# Reading an antibody interface with the Rho-binding antiterminator

Target, the Rho-binding antiterminator from Ignavibacteriota: MQNYSPINCSFYDQLENAIVIKEKVLFEYLNENQSMEKYEGILLDIYSRDKAEFVKLADGCSVRLDFIHKLNDIENIGSCKI

Starting antibody Fv: VH: QVQLQQSDAELVKPGASVKISCKASGYTFTSQNMHWAKQKPEQGLEWIGYIDPGSGSTKYNEKFKGKATLTADKSSSTAYMQLNSLTSEDSAVYFCKRTDLEHWGQGTTLTVSS VL: DIQMTQSPASLSVSVGETVTITCRASENIGDTLAWYQQKQGKSPQLLVYAADVLADGVPSRFSGSGSGTQYSLKINSLQSEDFGSYYCQHPDQSPWTFGGGTRLEIK

Here is the predicted structure of the unmutated complex.
Amino acid sequence: MQNYSPINCSFYDQLENAIVIKEKVLFEYLNENQSMEKYEGILLDIYSRDKAEFVKLADGCSVRLDFIHKLNDIENIGSCKI
Amino acid sequence: QVQLQQSDAELVKPGASVKISCKASGYTFTSQNMHWAKQKPEQGLEWIGYIDPGSGSTKYNEKFKGKATLTADKSSSTAYMQLNSLTSEDSAVYFCKRTDLEHWGQGTTLTVSS
Amino acid sequence: DIQMTQSPASLSVSVGETVTITCRASENIGDTLAWYQQKQGKSPQLLVYAADVLADGVPSRFSGSGSGTQYSLKINSLQSEDFGSYYCQHPDQSPWTFGGGTRLEIK
């Protein structure tokens, strides 16, 4: 299991904004089996568990934030540097 | 356009096995998990489990462990559900569906009759 | 397992009426709830997800509401094509759970 790496602060803000405005997003991520998945829909919430952060999807899936590849056309590049 | 095309209705005898197929088109087959659900006549829906077609990993509702076996063939973009040791309680319509809530197969009716 | 209790089980109503179908979860599900319509002989079709978000192409006479453990689907000014069965679903925490359904029949 990989240690959690906090994501870029700007990307985090994009996730939070999408949650607040209930934006239907295009979302690509690596699942727990290292398979790339695509999701289209609402993001419900961000929460913390075991020193990692997760986003809850409206289809019931939870995705660790550092496994997210893209939100719409925005790539998840780098970690939060502060 | 996303389509999930299931195999035709089956009429089988108790004790037999059946394999229902779900052919996906209009998207990258490995980009979403494939779920299966059971609906008995005039009753509600029950979740059976899912398969991750990219890795072959599966997760089952405990109620269906030993009854259902989920597989996927990436080369044909087809998911399969095998049901074993059939009884009349297995007579139902079975659906495949993507994780995304919206896309369902048309259903496959299974009738188990002596 | 989270249990979904849907009511009523059936309802006879006339075209033009307004109906409300309810779904109660055995614990807080955080708006992780969907509503489906199913016509006889067809697969379920998504109406609402995330408790109150209409799916694409769903008429505005449908609306979802609720939070925590109690959720509702409302259909204003019923039309003839709205008769059929309705299901709620909590698509979280395996197994996924469905409500028992509501059959909406013409009076």

The heavy chain (HC), light chain (LC) and target are each numbered sequentially. All structures and effects described here are computed predictions, not measurements.

The LC initially covers the target's hydrophobic Ile42, Leu44 and Ala58, while its aspartates pair with target Lys22, Lys24 and Lys56. Both CDR3 loops rest against target Asp59, and CDR-H2 reaches target Asn31 and Asn33. Each mutant is compared with the baseline, the best design up to that point.

## 1. HC D52N + LC Q93E

What happens when CDR-H2 loses an acid and CDR-L3 gains one?

The pair is predicted to boost binding and becomes the baseline. HC Asp52 hydrogen bonds to target Asn31 and Asn33 but lies near target Glu37; asparagine keeps the Asn33 bond without that repulsion. LC Gln93 has no stable contact, whereas glutamate meets target Cys61 and bonds to the Ser62 backbone. The LC Ala50 backbone also gains a bond to target Lys22. Either mutation could be responsible.

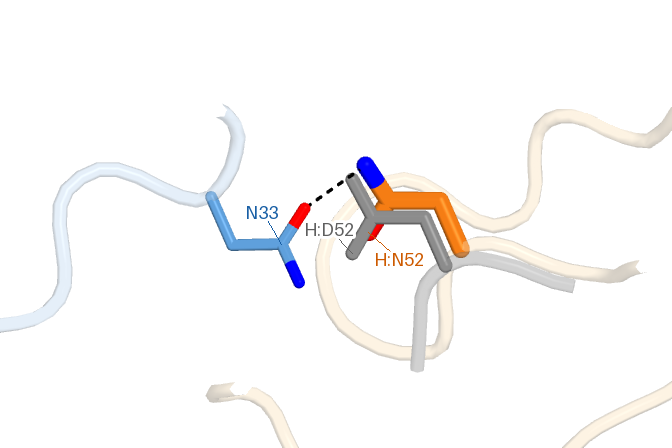
HC D52N beside target Asn33, with the old binder overlaid on the new pose, the old side chain gray, the new one orange and the target blue. Only one of the repeated predictions is pictured each time, with dashes for its possible hydrogen bonds; a bond that most other predictions lack is treated as absent in the text.

## 2. LC T32W

How does tryptophan compare with threonine in CDR-L1?

It is predicted to diminish binding sharply. LC Thr32 lies against target Leu44, and the mutant cannot be placed reliably on the target. The indole probably needs more room than this spot offers.

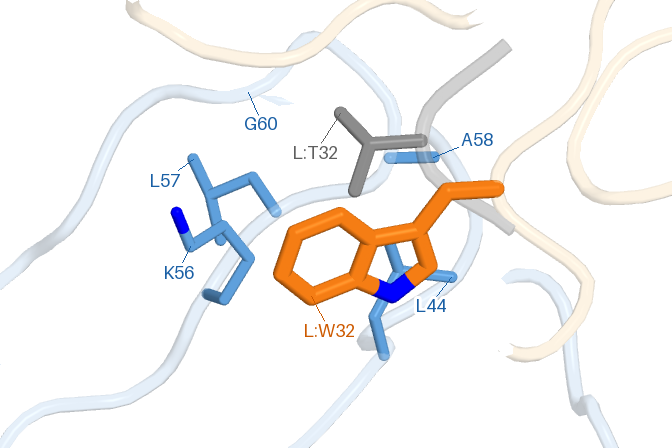
LC T32W with target Leu44, Lys56, Leu57, Ala58 and Gly60.

## 3. LC D31L + LC Y49F

What follows from making CDR-L1 and a framework position less polar?

Predicted binding diminishes. LC Asp31 forms a salt bridge with target Lys22, while leucine only grazes Lys22 and Leu44. LC Tyr49 contacts target Gly41, Ile42 and Ala58, but phenylalanine retains just Ile42. The LC Ala50 backbone bond also goes, so polar contacts seem to be surrendered for little packing.

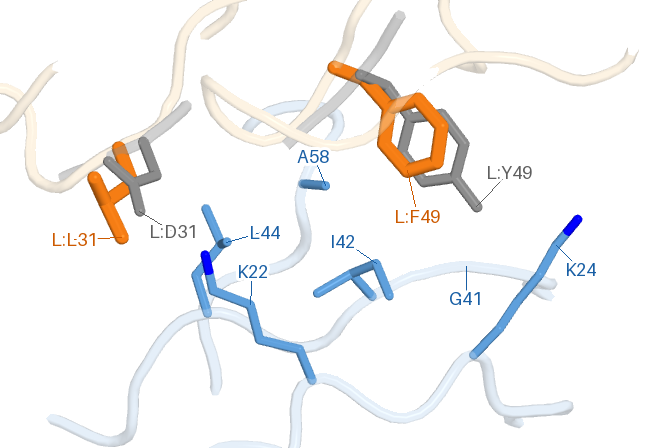
LC Y49F + LC D31L with target Lys22, Gly41, Ile42, Leu44 and Ala58.

## 4. LC G30V + LC D31L

What if the same leucine comes with a neighboring valine in CDR-L1?

This mutant is predicted to diminish binding. Valine, like the glycine before it, merely brushes target Leu44, as does the leucine. Target Lys22 loses its links to LC Asp31 and the LC Ala50 backbone, apparently without compensation.

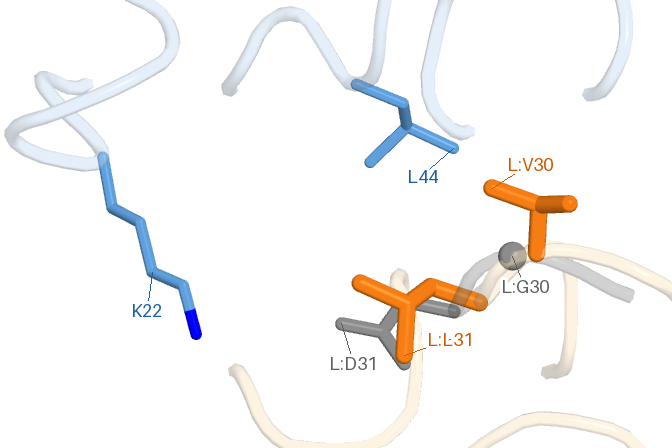
LC D31L + LC G30V with target Lys22 and Leu44.

## 5. HC N52V + LC D52L

How do aliphatic side chains fare in CDR-H2 and CDR-L2?

Together they diminish predicted binding. HC Val52 cannot make asparagine's hydrogen bond to target Asn33. LC Leu52 gives up aspartate's salt bridge to target Lys22 and finds no lasting partner, and that lysine also parts from LC Asp31 and Ala50. The cost could lie on either chain.

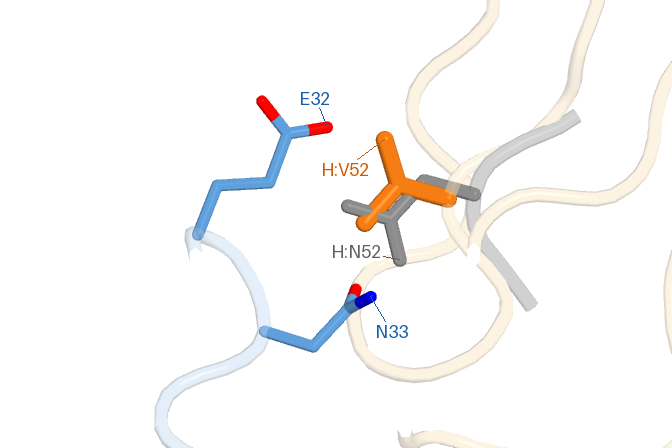
HC N52V with target Glu32 and Asn33.

## 6. LC P95Q

What does replacing a CDR-L3 proline with glutamine do?

The mutation is predicted to boost binding and joins the baseline. Neither residue holds a contact with the target, but nearby LC Glu93 gains a backbone-to-backbone hydrogen bond with target Gly60. The effect is presumably indirect: without proline's constraint, the loop may settle differently.

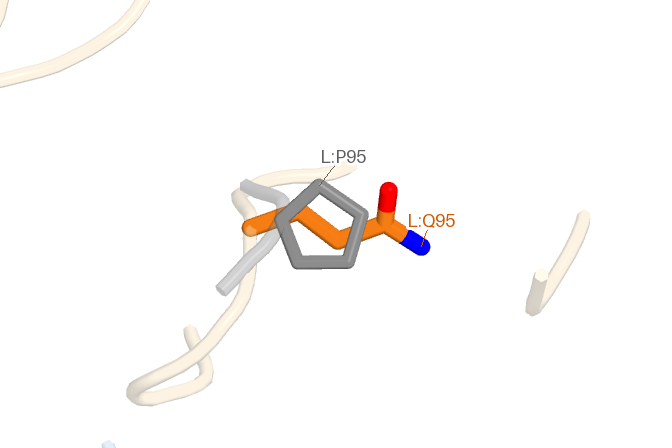
LC P95Q, with no target residue near enough to be drawn.

## 7. LC A50I

What happens when a CDR-L2 alanine grows into isoleucine?

Binding is predicted to diminish greatly. LC Ala50 sits against target Ile42, its backbone bonded to target Lys22. Isoleucine meets target Leu44 instead, and the antibody shifts. CDR-H1 picks up target Tyr39 and Glu40, but HC Asn52 loses target Glu32 and Asn33, and HC Leu101 leaves target Asp59. Added bulk seems to disturb the whole fit.

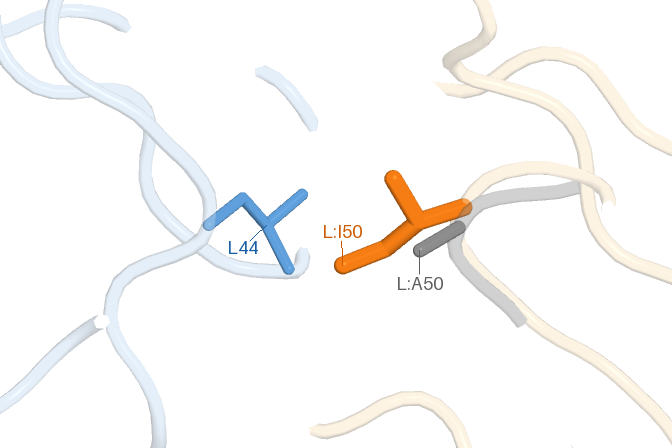
LC A50I with target Leu44, the old binder overlaid on the new pose.

## 8. HC S55K + LC P91E

What is the effect of new charges in CDR-H2 and CDR-L3?

They are predicted to diminish binding severely, and no dependable binding arrangement emerges. In the baseline, HC Ser55 hardly reaches target Asn33, while LC Pro91 rests on target Asp59. Glutamate beside that acid is a plausible cause, although the lysine may contribute.

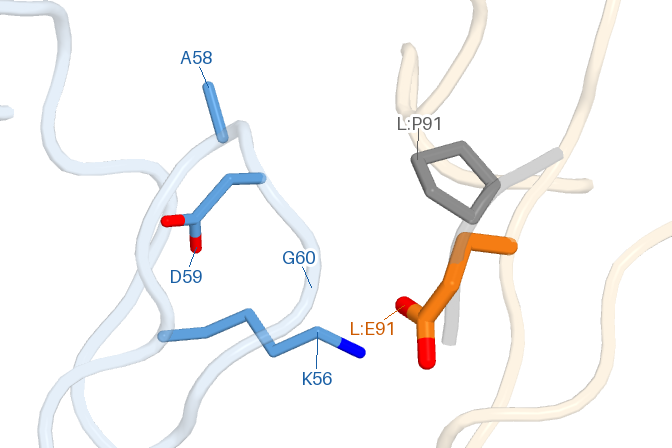
LC P91E with target Lys56, Ala58, Asp59 and Gly60.

## 9. LC G30V + LC D31L + LC Y49F + LC D52I

What if CDR-L1, CDR-L2 and the adjoining framework become more hydrophobic together?

The combination is predicted to boost binding and becomes the baseline. Where glycine only skims target Leu44, LC Val30 packs against target Asp45. LC Leu31 lies on target Lys22 and Leu44, and LC Ile52 on target Ile42, replacing the aspartates' salt bridges to Lys22. The LC 49 ring keeps target Ala58 and trades Ile42 for Gly41.

Elsewhere, HC Asn33 gains hydrogen bonds to target Glu32 and Asn33, and HC Leu101 reaches target Ala58. HC Asn52 loses target Glu32, LC Ala50 loses target Lys22, and LC Asp56 loses target Lys24. Since subsets fare worse in mutants 3 and 4, the patch may pay off only when complete, though the new isoleucine is never tested alone.

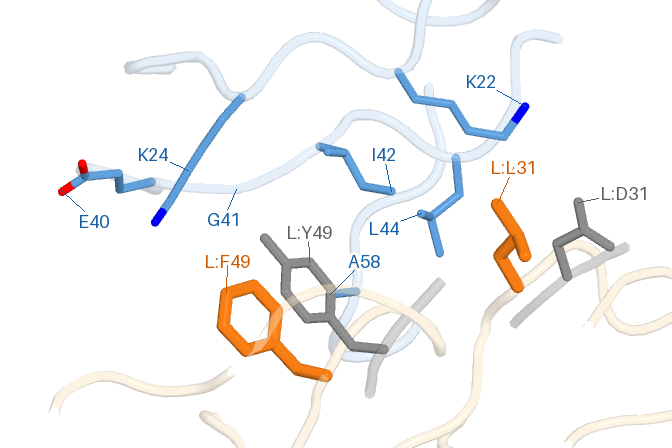
LC Y49F + LC D31L with target Lys22, Gly41, Ile42, Leu44 and Ala58.

## 10. HC N33S

How does serine compare with asparagine in CDR-H1?

This mutation alone strongly diminishes predicted binding. Serine is probably too short for the hydrogen bonds that HC Asn33 makes to target Glu32 and Asn33. HC Asn52 recovers target Glu32, but HC Ser31 loses its backbone bond to target Asn31, and HC Leu101 and LC Phe49 leave target Ala58.

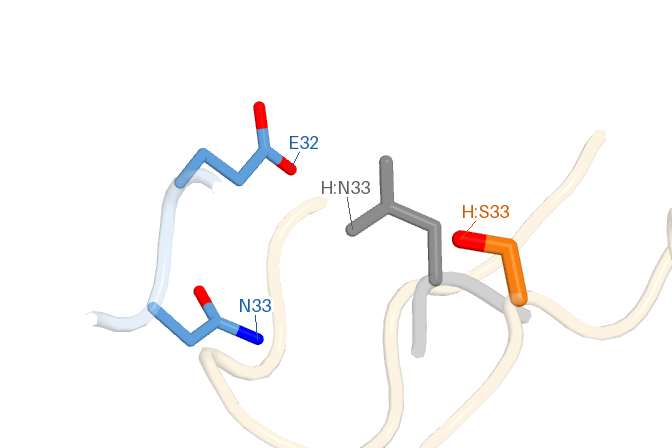
HC N33S with target Glu32 and Asn33.

## 11. HC S31R + LC A50S

What comes of arginine in CDR-H1 with serine in CDR-L2?

Binding is expected to diminish steeply. The baseline bonds the HC Ser31 backbone to target Asn31 and sets LC Ala50 against target Ile42, whereas the mutant's placement is too uncertain to read. Either arginine's bulk or a hydroxyl on a hydrophobic surface could be the cause.

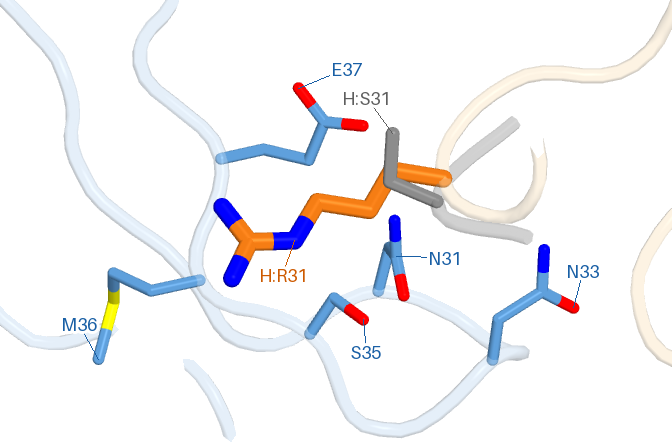
HC S31R with target Asn31, Asn33, Ser35, Met36 and Glu37.

## 12. LC V30E + LC L31N

What happens when these CDR-L1 neighbors turn polar?

The change is predicted to diminish binding greatly. Glutamate replaces valine's packing on target Asp45 with a like charge, and asparagine drops leucine's contacts with target Lys22 and Leu44. HC Asn33 also loses its hydrogen bonds. Repulsion and lost packing seem to outweigh gains such as the restored bridge from LC Asp56 to target Lys24.

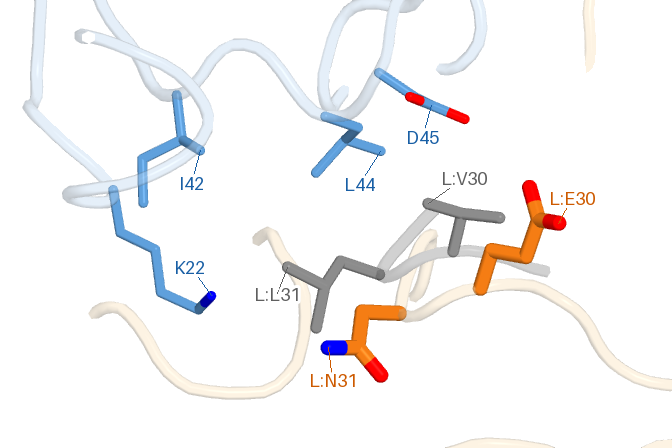
LC V30E + LC L31N with target Lys22, Ile42, Leu44 and Asp45.

## 13. HC N33R + LC L31V

How does a positive charge in CDR-H1 fare alongside a shorter CDR-L1 side chain?

Predicted binding diminishes by a wide margin. HC Arg33 forms a salt bridge with target Glu32 in place of asparagine's hydrogen bonds to Glu32 and Asn33. LC Val31 loses target Lys22 and scarcely reaches Leu44, and HC Leu101 and LC Phe49 come off target Ala58. Fit may matter more here than charge pairing, but the mutations cannot be separated.

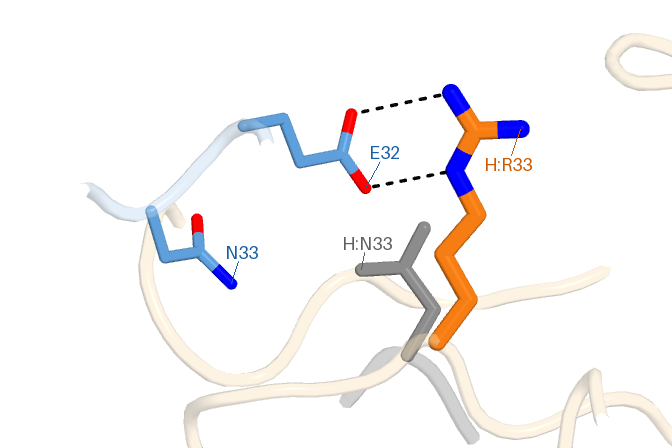
HC N33R with target Glu32 and Asn33.

## 14. HC N52D + HC D100E + LC F49Y + LC I52D

What if three starting residues return, together with a longer acid in CDR-H3?

This is predicted to diminish binding sharply. HC Asp52 adds bonds to target Asn31 and Ser35, and HC Glu100 just reaches target Asp59, where aspartate has no stable contact. LC Tyr49 swaps target Gly41 for Ile42, and LC Asp52 swaps Ile42 packing for a salt bridge to target Lys22. Meanwhile HC Ser31 and Asn33 lose their hydrogen bonds, which may outweigh the polar gains.

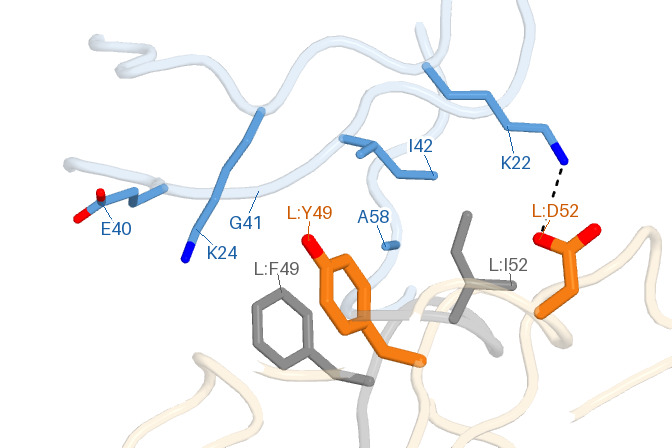
LC F49Y + LC I52D with target Lys22, Lys24, Gly41, Ile42 and Ala58.

## 15. HC N33Q + LC E93S

What results from a longer amide in CDR-H1 and a serine in CDR-L3?

Modelled binding diminishes drastically, with no well-defined complex. The baseline's HC Asn33 bonds to target Glu32 and Asn33, while LC Glu93 contacts target Cys61 and bonds to the Ser62 side chain and backbone. Both sets of contacts plausibly depend on side-chain length.

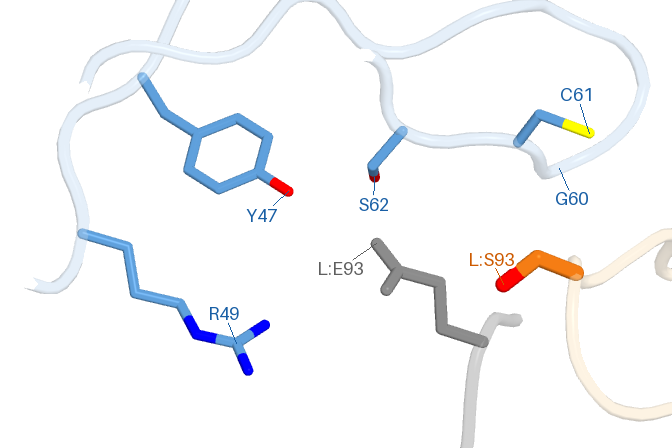
LC E93S with target Tyr47, Arg49, Gly60, Cys61 and Ser62.

## 16. HC N52D + LC V30G + LC L31D + LC T32S

What happens when CDR-H2 and CDR-L1 revert and a threonine is trimmed to serine?

The mutant is predicted to diminish binding greatly. HC Asp52 adds bonds to target Asn31 and Ser35 but again approaches the like charge of Glu37. CDR-L1's packing on target Lys22, Leu44 and Asp45 fades to glancing contact at most, and HC Ser31 and Asn33 lose their bonds. No single mutation can be blamed.

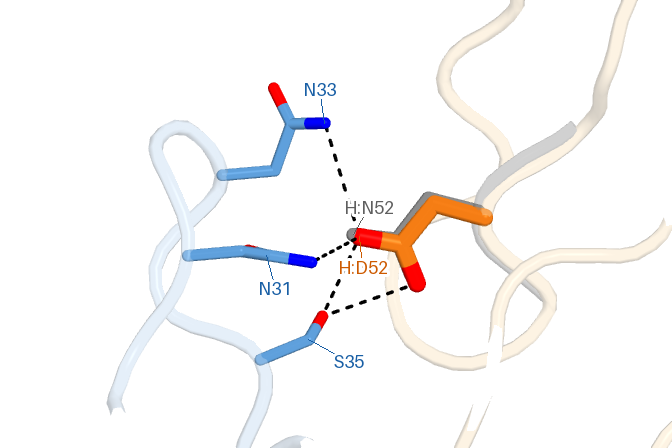
HC N52D with target Asn31, Asn33 and Ser35, the old binder overlaid on the new pose.

## 17. LC A50K

How does lysine compare with alanine in CDR-L2?

It severely diminishes predicted binding. LC Ala50 tucks against target Ile42, whereas the mutant finds no convincing orientation. A long, charged side chain probably cannot fit this close hydrophobic contact.

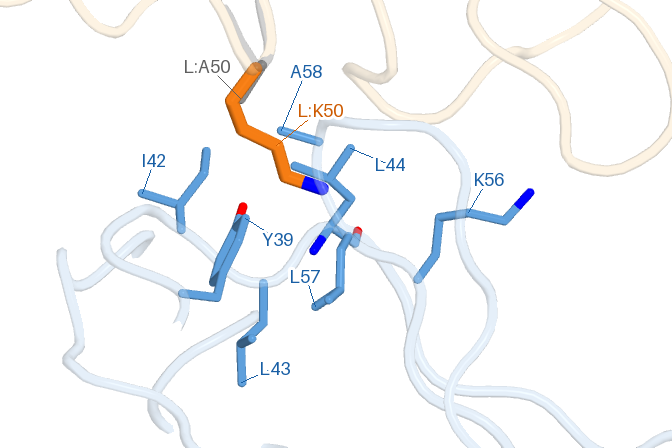
LC A50K overlaid on the earlier design's pose, with target Ile42, Leu43, Leu44 and Ala58.

## The resulting design

Mutant 9 is the best overall, and is predicted to boost binding greatly over the start. It carries HC D52N + LC G30V + LC D31L + LC Y49F + LC D52I + LC Q93E + LC P95Q.

Its sequence: VH: QVQLQQSDAELVKPGASVKISCKASGYTFTSQNMHWAKQKPEQGLEWIGYINPGSGSTKYNEKFKGKATLTADKSSSTAYMQLNSLTSEDSAVYFCKRTDLEHWGQGTTLTVSS VL: DIQMTQSPASLSVSVGETVTITCRASENIVLTLAWYQQKQGKSPQLLVFAAIVLADGVPSRFSGSGSGTQYSLKINSLQSEDFGSYYCQHPDESQWTFGGGTRLEIK

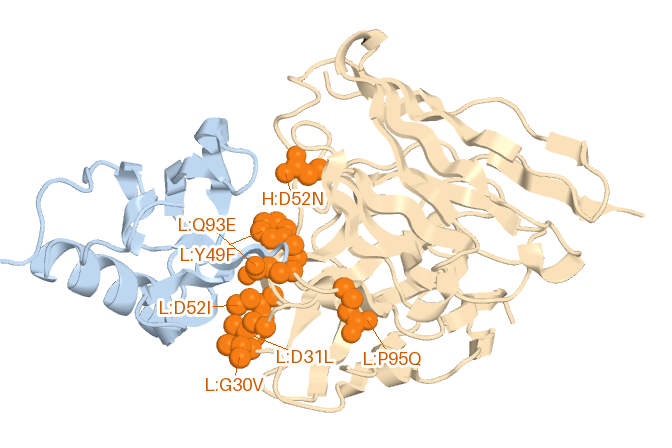
The final complex, with the target pale blue, the binder pale orange and side chains that differ from the start as orange spheres.

## What this target wants

The predictions favor a continuous hydrophobic LC surface over target Ile42, Leu44 and Ala58 and their neighbors. LC Val30, Leu31, Phe49 and Ile52 supply it as a set, alongside Thr32, Ala50 and Val53. Around it, HC Thr99, HC Leu101 and LC Pro91 pack against target Asp59, LC Asp92 pairs with target Lys56, and LC Glu93 bonds to target Ser62. Glutamine at LC 95 appears to help indirectly.

At the target's Glu32 and Asn33 loop, they favor neutral hydrogen-bonding side chains of suitable length: asparagine at HC 33, where serine alone is very costly, and, less certainly, at HC 52.

They disfavor bulk at LC 32 and LC 50 and, judging from combined mutations, acids near target Glu37, Asp45 or Asp59. Giving up salt bridges to target Lys22 appears worthwhile only when close packing takes their place.